Interviewer: The target is a DUF2087 domain-containing protein from Pseudomonas: MNAITQQITQEQRRLAAVNRWFALYDDVERRRDCPSSHHEELLRQADEMDRLGLIDWREWRDLRRLADRGLLKAVAGADYHPCSRLLR

The starting binder is a nanobody: QWQLVESGGGLVQAGGSLRLSCTASGFTVSFHGMGWYRQTAGNEREWVAFIYIFGITEYADSVKGRFTISRDNAKNTVYLQMNSLKPEDTAVYYCATDTGPGDSDSIYWGQGTPVTVSS

Here is the predicted structure of the unmutated complex.
Amino acid sequence: MNAITQQITQEQRRLAAVNRWFALYDDVERRRDCPSSHHEELLRQADEMDRLGLIDWREWRDLRRLADRGLLKAVAGADYHPCSRLLR
Amino acid sequence: QWQLVESGGGLVQAGGSLRLSCTASGFTVSFHGMGWYRQTAGNEREWVAFIYIFGITEYADSVKGRFTISRDNAKNTVYLQMNSLKPEDTAVYYCATDTGPGDSDSIYWGQGTPVTVSS
Repeated sequence: MNAITQQITQEQRRLAAVNRWFALYDDVERRRDCPSSHHEELLRQADEMDRLGLIDWREWRDLRRLADRGLLKAVAGADYHPCSRLLR
Repeated sequence: QWQLVESGGGLVQAGGSLRLSCTASGFTVSFHGMGWYRQTAGNEREWVAFIYIFGITEYADSVKGRFTISRDNAKNTVYLQMNSLKPEDTAVYYCATDTGPGDSDSIYWGQGTPVTVSS
């Protein structure tokens, strides 16, 4: 019972963390308005999931690559103003 | 032992469509980033499309809107649906694992499937 219950709880924590990460990734307004801050939070959450053992190293690498690609697309597409006052 | 086998290539007229398949053995495709690449004689391999572990897709600008990468985890297979084909798409197409978008460094490659698009 304990091993099965622990496996289910770990998978539930993984699902919640991954869903939270993608909810942030899909927040196109935050990426447009504060691309550097958005990117830093995506990296922080990916690193936290890795530290907690919720994702493996390939998944961690994929999330960081997605975050980097999102930043590159955001900075290539528009003039920016720094969004540093609220998220520093 | 890890293997990737591409299939589905052939001769097609410009404007036509093909679907390429890449079937993996020895590992599960959904646990890896998977990519499609192509190569013409005398040139380096060119990245075409990539699917992340979490299912997000990216495409080279030259194929965006015409090609679609997908996977079927039950069949352990990655696909490249190629529509509106042009003679410039003529190449040997390879799938690869553990690469990233725009990245041509890979540990595992298939043997390739040739595609010829006639005018």

How does it sit?

Designer: All structures and outcomes here are model predictions, not experimental results. With each chain numbered sequentially, the binder's CDR2 residues Tyr52, Ile53, Phe54 and Ile56 cover a helical target patch that includes Val18, Phe22, Leu63, Leu66 and the acidic Glu59 and Asp62. Nearby, binder Glu58, Asp98 and Asp103 pair with basic target residues.

Interviewer: Compared with this parent sequence, does Y52R with P101L improve binding?

Designer: No, predicted binding declines sharply. Binder Tyr52 lies against target Asp62, Arg65 and Leu66, and binder Pro101 against target Arg69, but the variant has no reliable placement. Target Arg65 may repel the new arginine, though either substitution could be responsible.

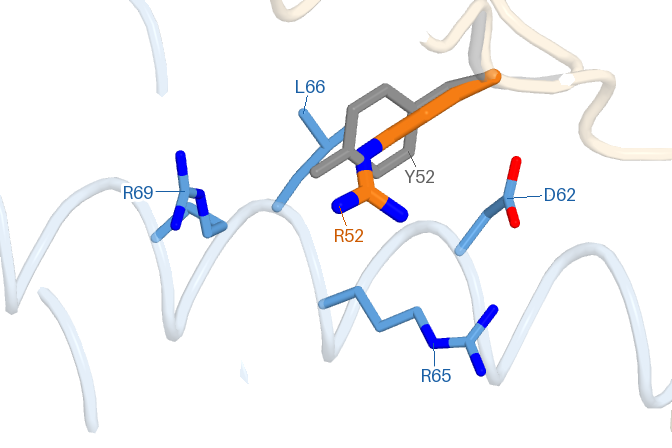
Y52R on the parent's pose near target Asp62, Arg65, Leu66 and Arg69, with the old side chain gray, the new orange and target residues blue. Each close-up shows one of several predicted models, with close polar atoms joined by dashes; some don't hold up in repeat predictions, and the text doesn't count them.

Interviewer: True or false: I53G boosts affinity.

Designer: False; predicted affinity falls steeply. Binder Ile53 rests on target Arg58, Glu59 and Asp62, with a backbone hydrogen bond to Asp62. The variant cannot be placed confidently, perhaps because glycine removes that packing and loosens the loop.

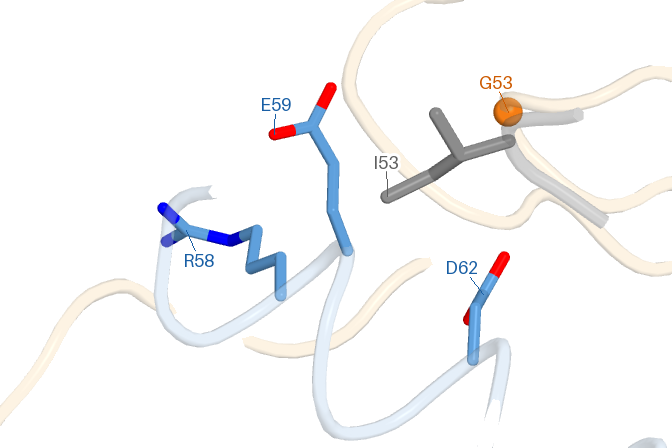
I53G on the parent's pose, beside target Arg58, Glu59 and Asp62.

Interviewer: How does H32E with E58D look?

Designer: Promising: modelled binding improves greatly, and this becomes the parent sequence. In CDR1, His32 hydrogen-bonds to target Arg58, whereas Glu32 forms salt bridges with target Arg58 and Arg61. The shorter binder Asp58 keeps the bridges to target Arg69 and Lys73, and framework Trp47 now meets Arg69. This pair alone cannot apportion the credit.

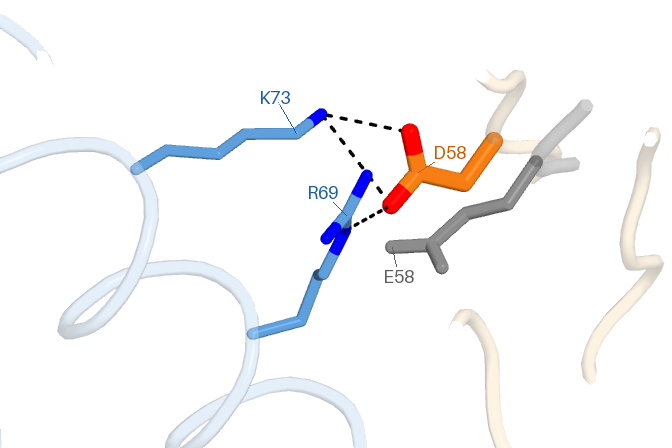
E58D beside target Arg69 and Lys73.

Interviewer: Is complex formation favoured by D58E with P101F?

Designer: Disfavoured, in the prediction. Binder Glu58 keeps both salt bridges, but Phe101 has no lasting contact to replace proline's with target Arg69. Binder Asp98 also loses its bridge to target Arg61.

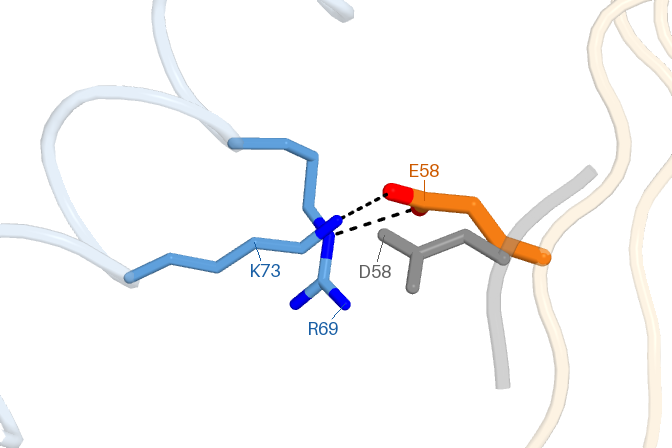
D58E with target Arg69 and Lys73.

Interviewer: Does D58E alone tend to improve or spoil binding?

Designer: Seemingly neither; predicted binding is level, and Asp58 stays. Either acid pairs with target Arg69 and Lys73, although the pose shifts, parting binder Glu32 from target Arg61 and binder Trp47 from Arg69. This suggests that H32E drives the earlier gain and P101F the subsequent loss.

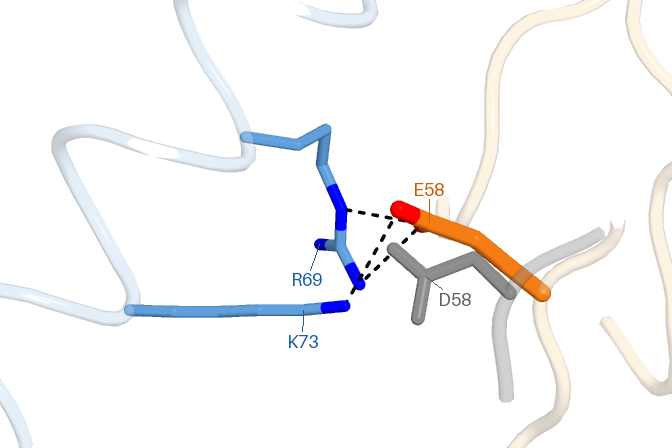
D58E near target Arg69 and Lys73.

Interviewer: Does Y52F with D58R improve on the parent sequence?

Designer: No, computed binding declines severely, with no dependable pose. Phenylalanine drops the hydroxyl of binder Tyr52, while arginine replaces the acid facing target Arg69 and Lys73. Repulsion is plausible, but the hydroxyl may matter too.

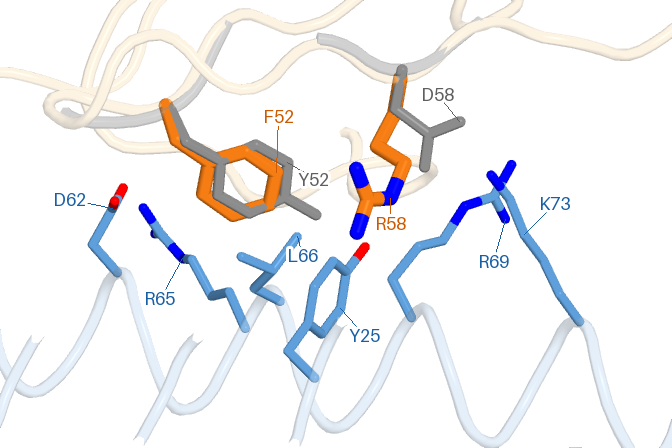
Y52F and D58R on the parent's pose, with target residues including Asp62, Arg65, Arg69 and Lys73.

Interviewer: True or false: D98W with G100Q raises affinity.

Designer: False; expected affinity goes far down. In the parent sequence, CDR3's Asp98 bridges to target Arg61 and Arg65, while uncharged tryptophan only leans on Arg65. Binder Gln100 loses glycine's faint contact with Arg65. Lost charge pairing probably contributes, though the substitutions are not separated.

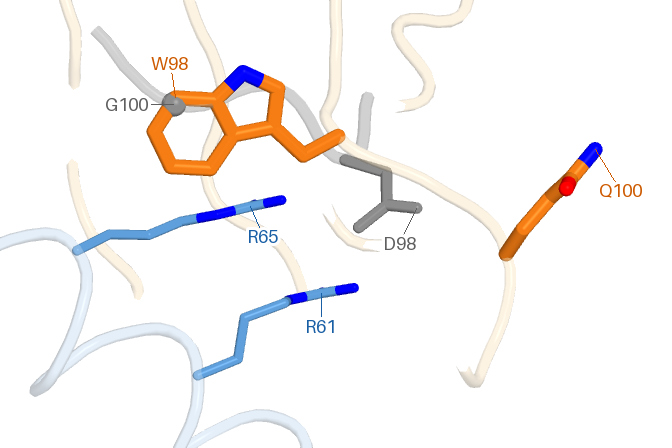
D98W and G100Q beside target Arg61 and Arg65.

Interviewer: How does Y52K look?

Designer: Poor; predicted binding deteriorates badly, and no convincing pose emerges. A flexible, positive lysine presumably cannot replace the binder's ring against target Asp62, Arg65 and Leu66, even with that aspartate nearby.

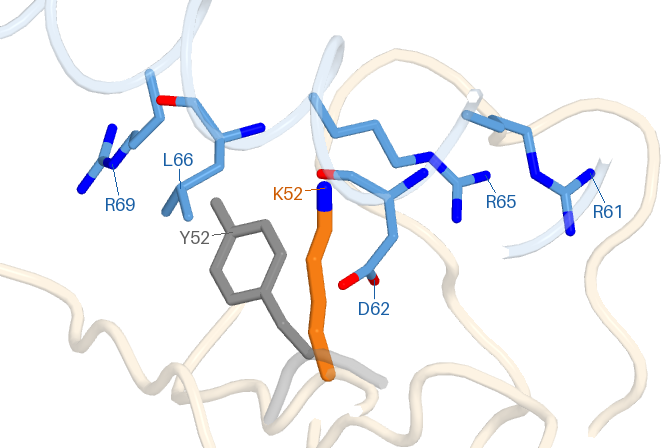
Y52K on the parent's pose, with target residues including Asp62, Arg65 and Leu66.

Interviewer: Does D98P with P101S make it bind better?

Designer: No, it is predicted to bind worse. Binder Pro98 touches target Arg65 but cannot form aspartate's salt bridges, and binder Ser101 gives up target Arg69, only grazing target Trp57. The pose shifts, and binder Phe54 loses its packing against target Asp62.

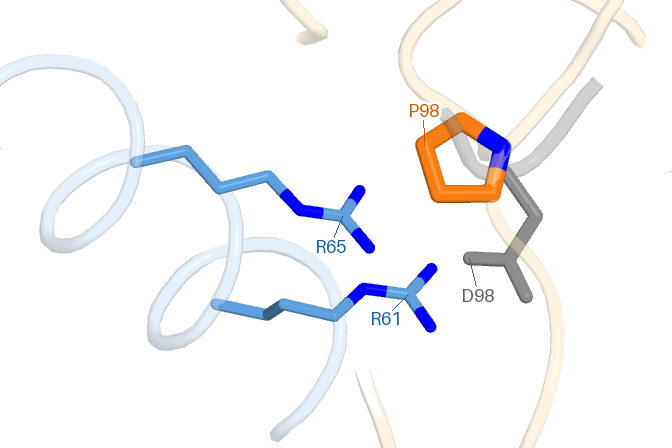
D98P beside target Arg61 and Arg65.

Interviewer: Is complex formation favoured or disfavoured by D98E?

Designer: Disfavoured, by the model. Binder Glu98 keeps the bridge to target Arg65, loses the one to Arg61 and approaches the target's negative Asp62. Binder Thr99 gains a hydrogen bond to Arg61, apparently without compensating. Length seems to matter here as well as charge.

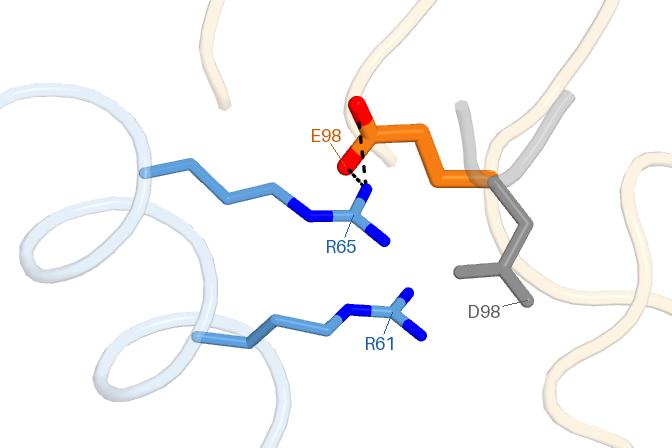
D98E beside target Arg61 and Arg65.

Interviewer: Does Y52K with G100A improve or spoil binding?

Designer: It spoils predicted binding badly, leaving the placement uncertain. The binder again gives up tyrosine's packing, along with a glycine that brushes target Arg65. Y52K alone does similar harm, so this says little about alanine.

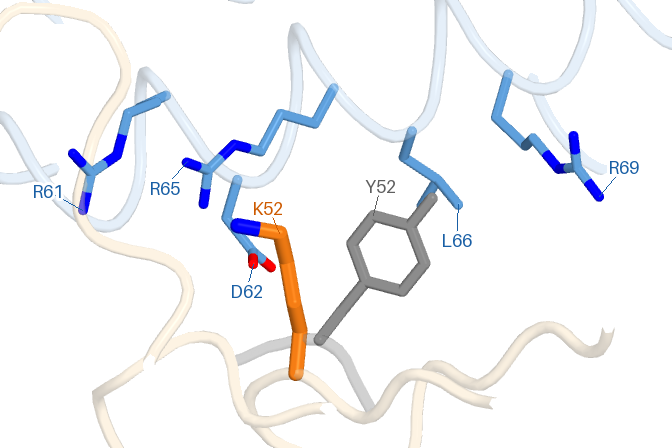
Y52K among target Arg61, Asp62, Arg65, Leu66 and Arg69.

Interviewer: Against the parent sequence, does I53D with T99Y improve binding?

Designer: No, modelled binding declines steeply, without a trustworthy pose. Aspartate puts a negative charge where binder Ile53 meets target Glu59 and Asp62, and like glycine it may sacrifice packing. Binder Thr99 only skims target Arg65, but a bulky tyrosine could also interfere.

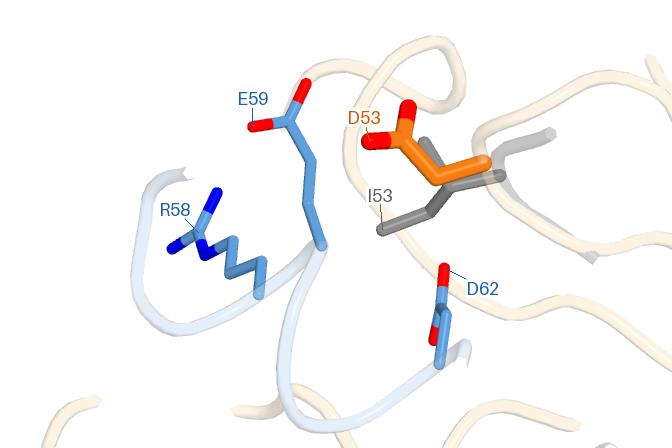
I53D beside target Arg58, Glu59 and Asp62.

Interviewer: True or false: F54M with I56L boosts affinity.

Designer: False; computed affinity drops sharply, and the binder has no clear seat. Its Phe54 normally nestles against target Phe22, Glu59, Asp62 and Leu63, and its Ile56 against target Phe22 and Leu66. Both replacements are hydrophobic, so shape probably matters at one or both positions.

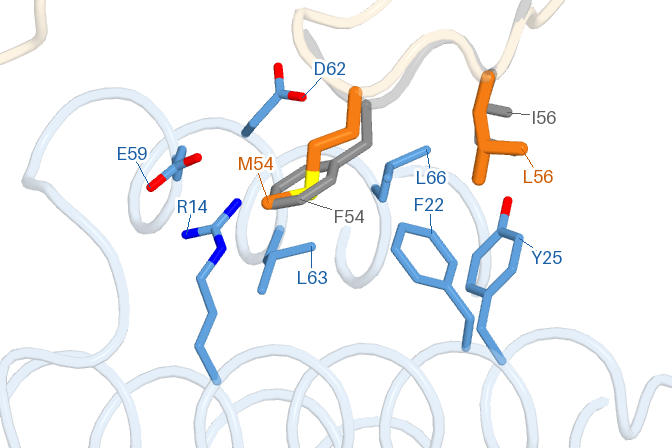
F54M and I56L with target residues including Phe22, Leu63 and Leu66.

Interviewer: How does Y52A look for binding?

Designer: Poor; predicted binding deteriorates greatly, with no reliable arrangement. Alanine adds no charge, so losing the side chain that covers target Asp62, Arg65 and Leu66 appears damaging in itself.

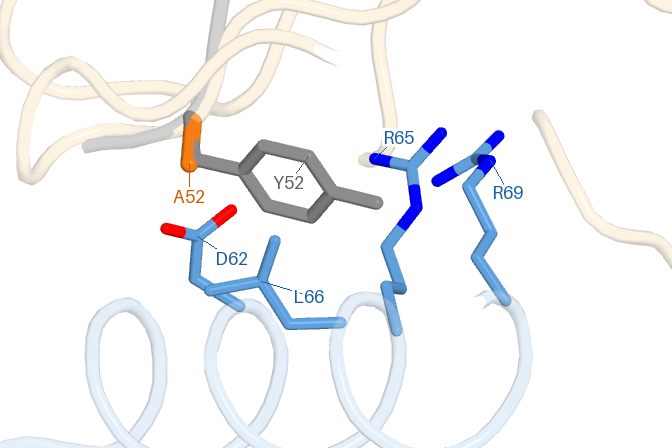
Y52A beside target Asp62, Arg65, Leu66 and Arg69.

Interviewer: Does F54L with P101F bind better?

Designer: No, far worse in the model, and its position is unresolved. Leucine replaces the flat ring beside target Phe22, and the binder loses the proline against target Arg69. P101F is already suspect, so leucine's share is unclear.

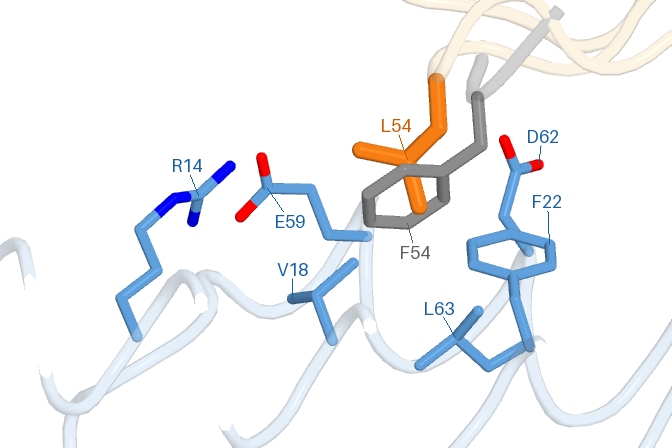
F54L with target residues including Val18, Phe22 and Leu63.

Interviewer: Does Y52H with T99N favour complex formation?

Designer: It is strongly disfavoured in the prediction, with no firm pose to explain why. Histidine's smaller, more polar ring may cover target Arg65 and Leu66 less well than tyrosine. Binder Thr99 has only a glancing contact with Arg65, but its replacement could contribute.

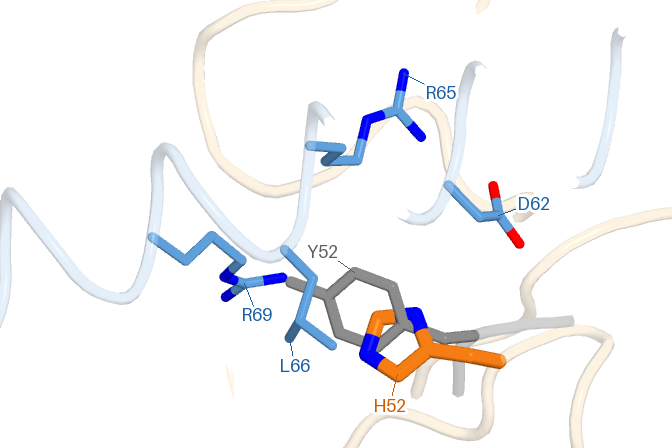
Y52H beside target Asp62, Arg65, Leu66 and Arg69.

Interviewer: Does F54V tend to improve or spoil binding?

Designer: It spoils modelled binding severely, and the variant cannot be placed reliably. Short, branched valine probably cannot reach across target Phe22 and Leu63 as the ring does, consistent with the methionine and leucine variants, which also lack that ring.

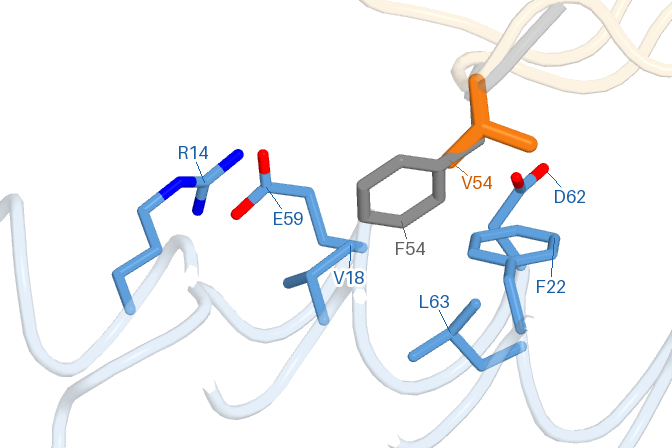
F54V on the parent's pose, with target residues including Val18, Phe22 and Leu63.

Interviewer: Compared with the parent sequence, does F31S improve binding?

Designer: Yes, predicted binding improves, and the substitution is kept. In CDR1, both Phe31 and the small, polar Ser31 merely brush target Arg58, so the contacts do not explain the gain.

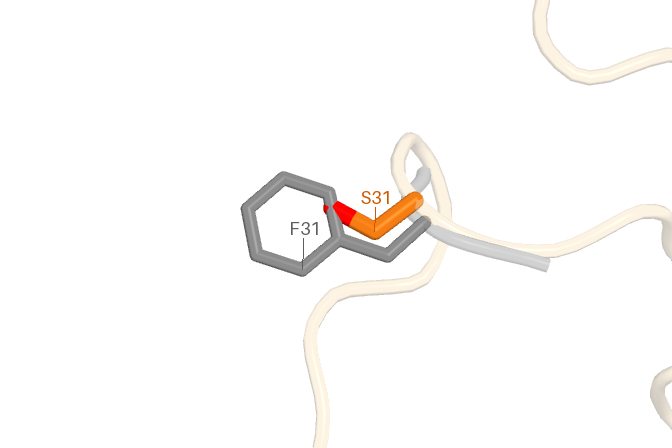
F31S, with no target residue close enough to be drawn.

Interviewer: Which variant is best overall?

Designer: The one carrying F31S, H32E and E58D: QWQLVESGGGLVQAGGSLRLSCTASGFTVSSEGMGWYRQTAGNEREWVAFIYIFGITDYADSVKGRFTISRDNAKNTVYLQMNSLKPEDTAVYYCATDTGPGDSDSIYWGQGTPVTVSS

It is predicted to bind far better than the start, with moderate confidence in its interface.

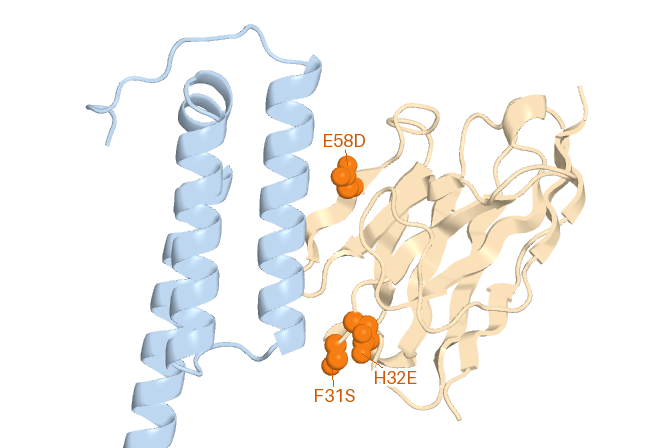
The whole final complex, target pale blue and binder pale orange, with side chains that differ from the start as orange spheres.

Interviewer: What does this target want from a binder?

Designer: The predictions favour a closely fitted CDR2: Tyr52 over target Asp62, Arg65 and Leu66, Ile53 against target Arg58, Glu59 and Asp62, and Phe54 and Ile56 on the hydrophobic patch around target Phe22. Around that core they favour acids: binder Glu32 for target Arg58, either acid at binder position 58 for target Arg69 and Lys73, and the short binder Asp98 for target Arg61 and Arg65. They also prefer binder Pro101 beside target Arg69, and serine over phenylalanine at binder position 31.

They argue against shrinking or charging the core, or lengthening Asp98. Less certainly, since those substitutions come paired, they also warn against removing or reversing the binder's negative charges.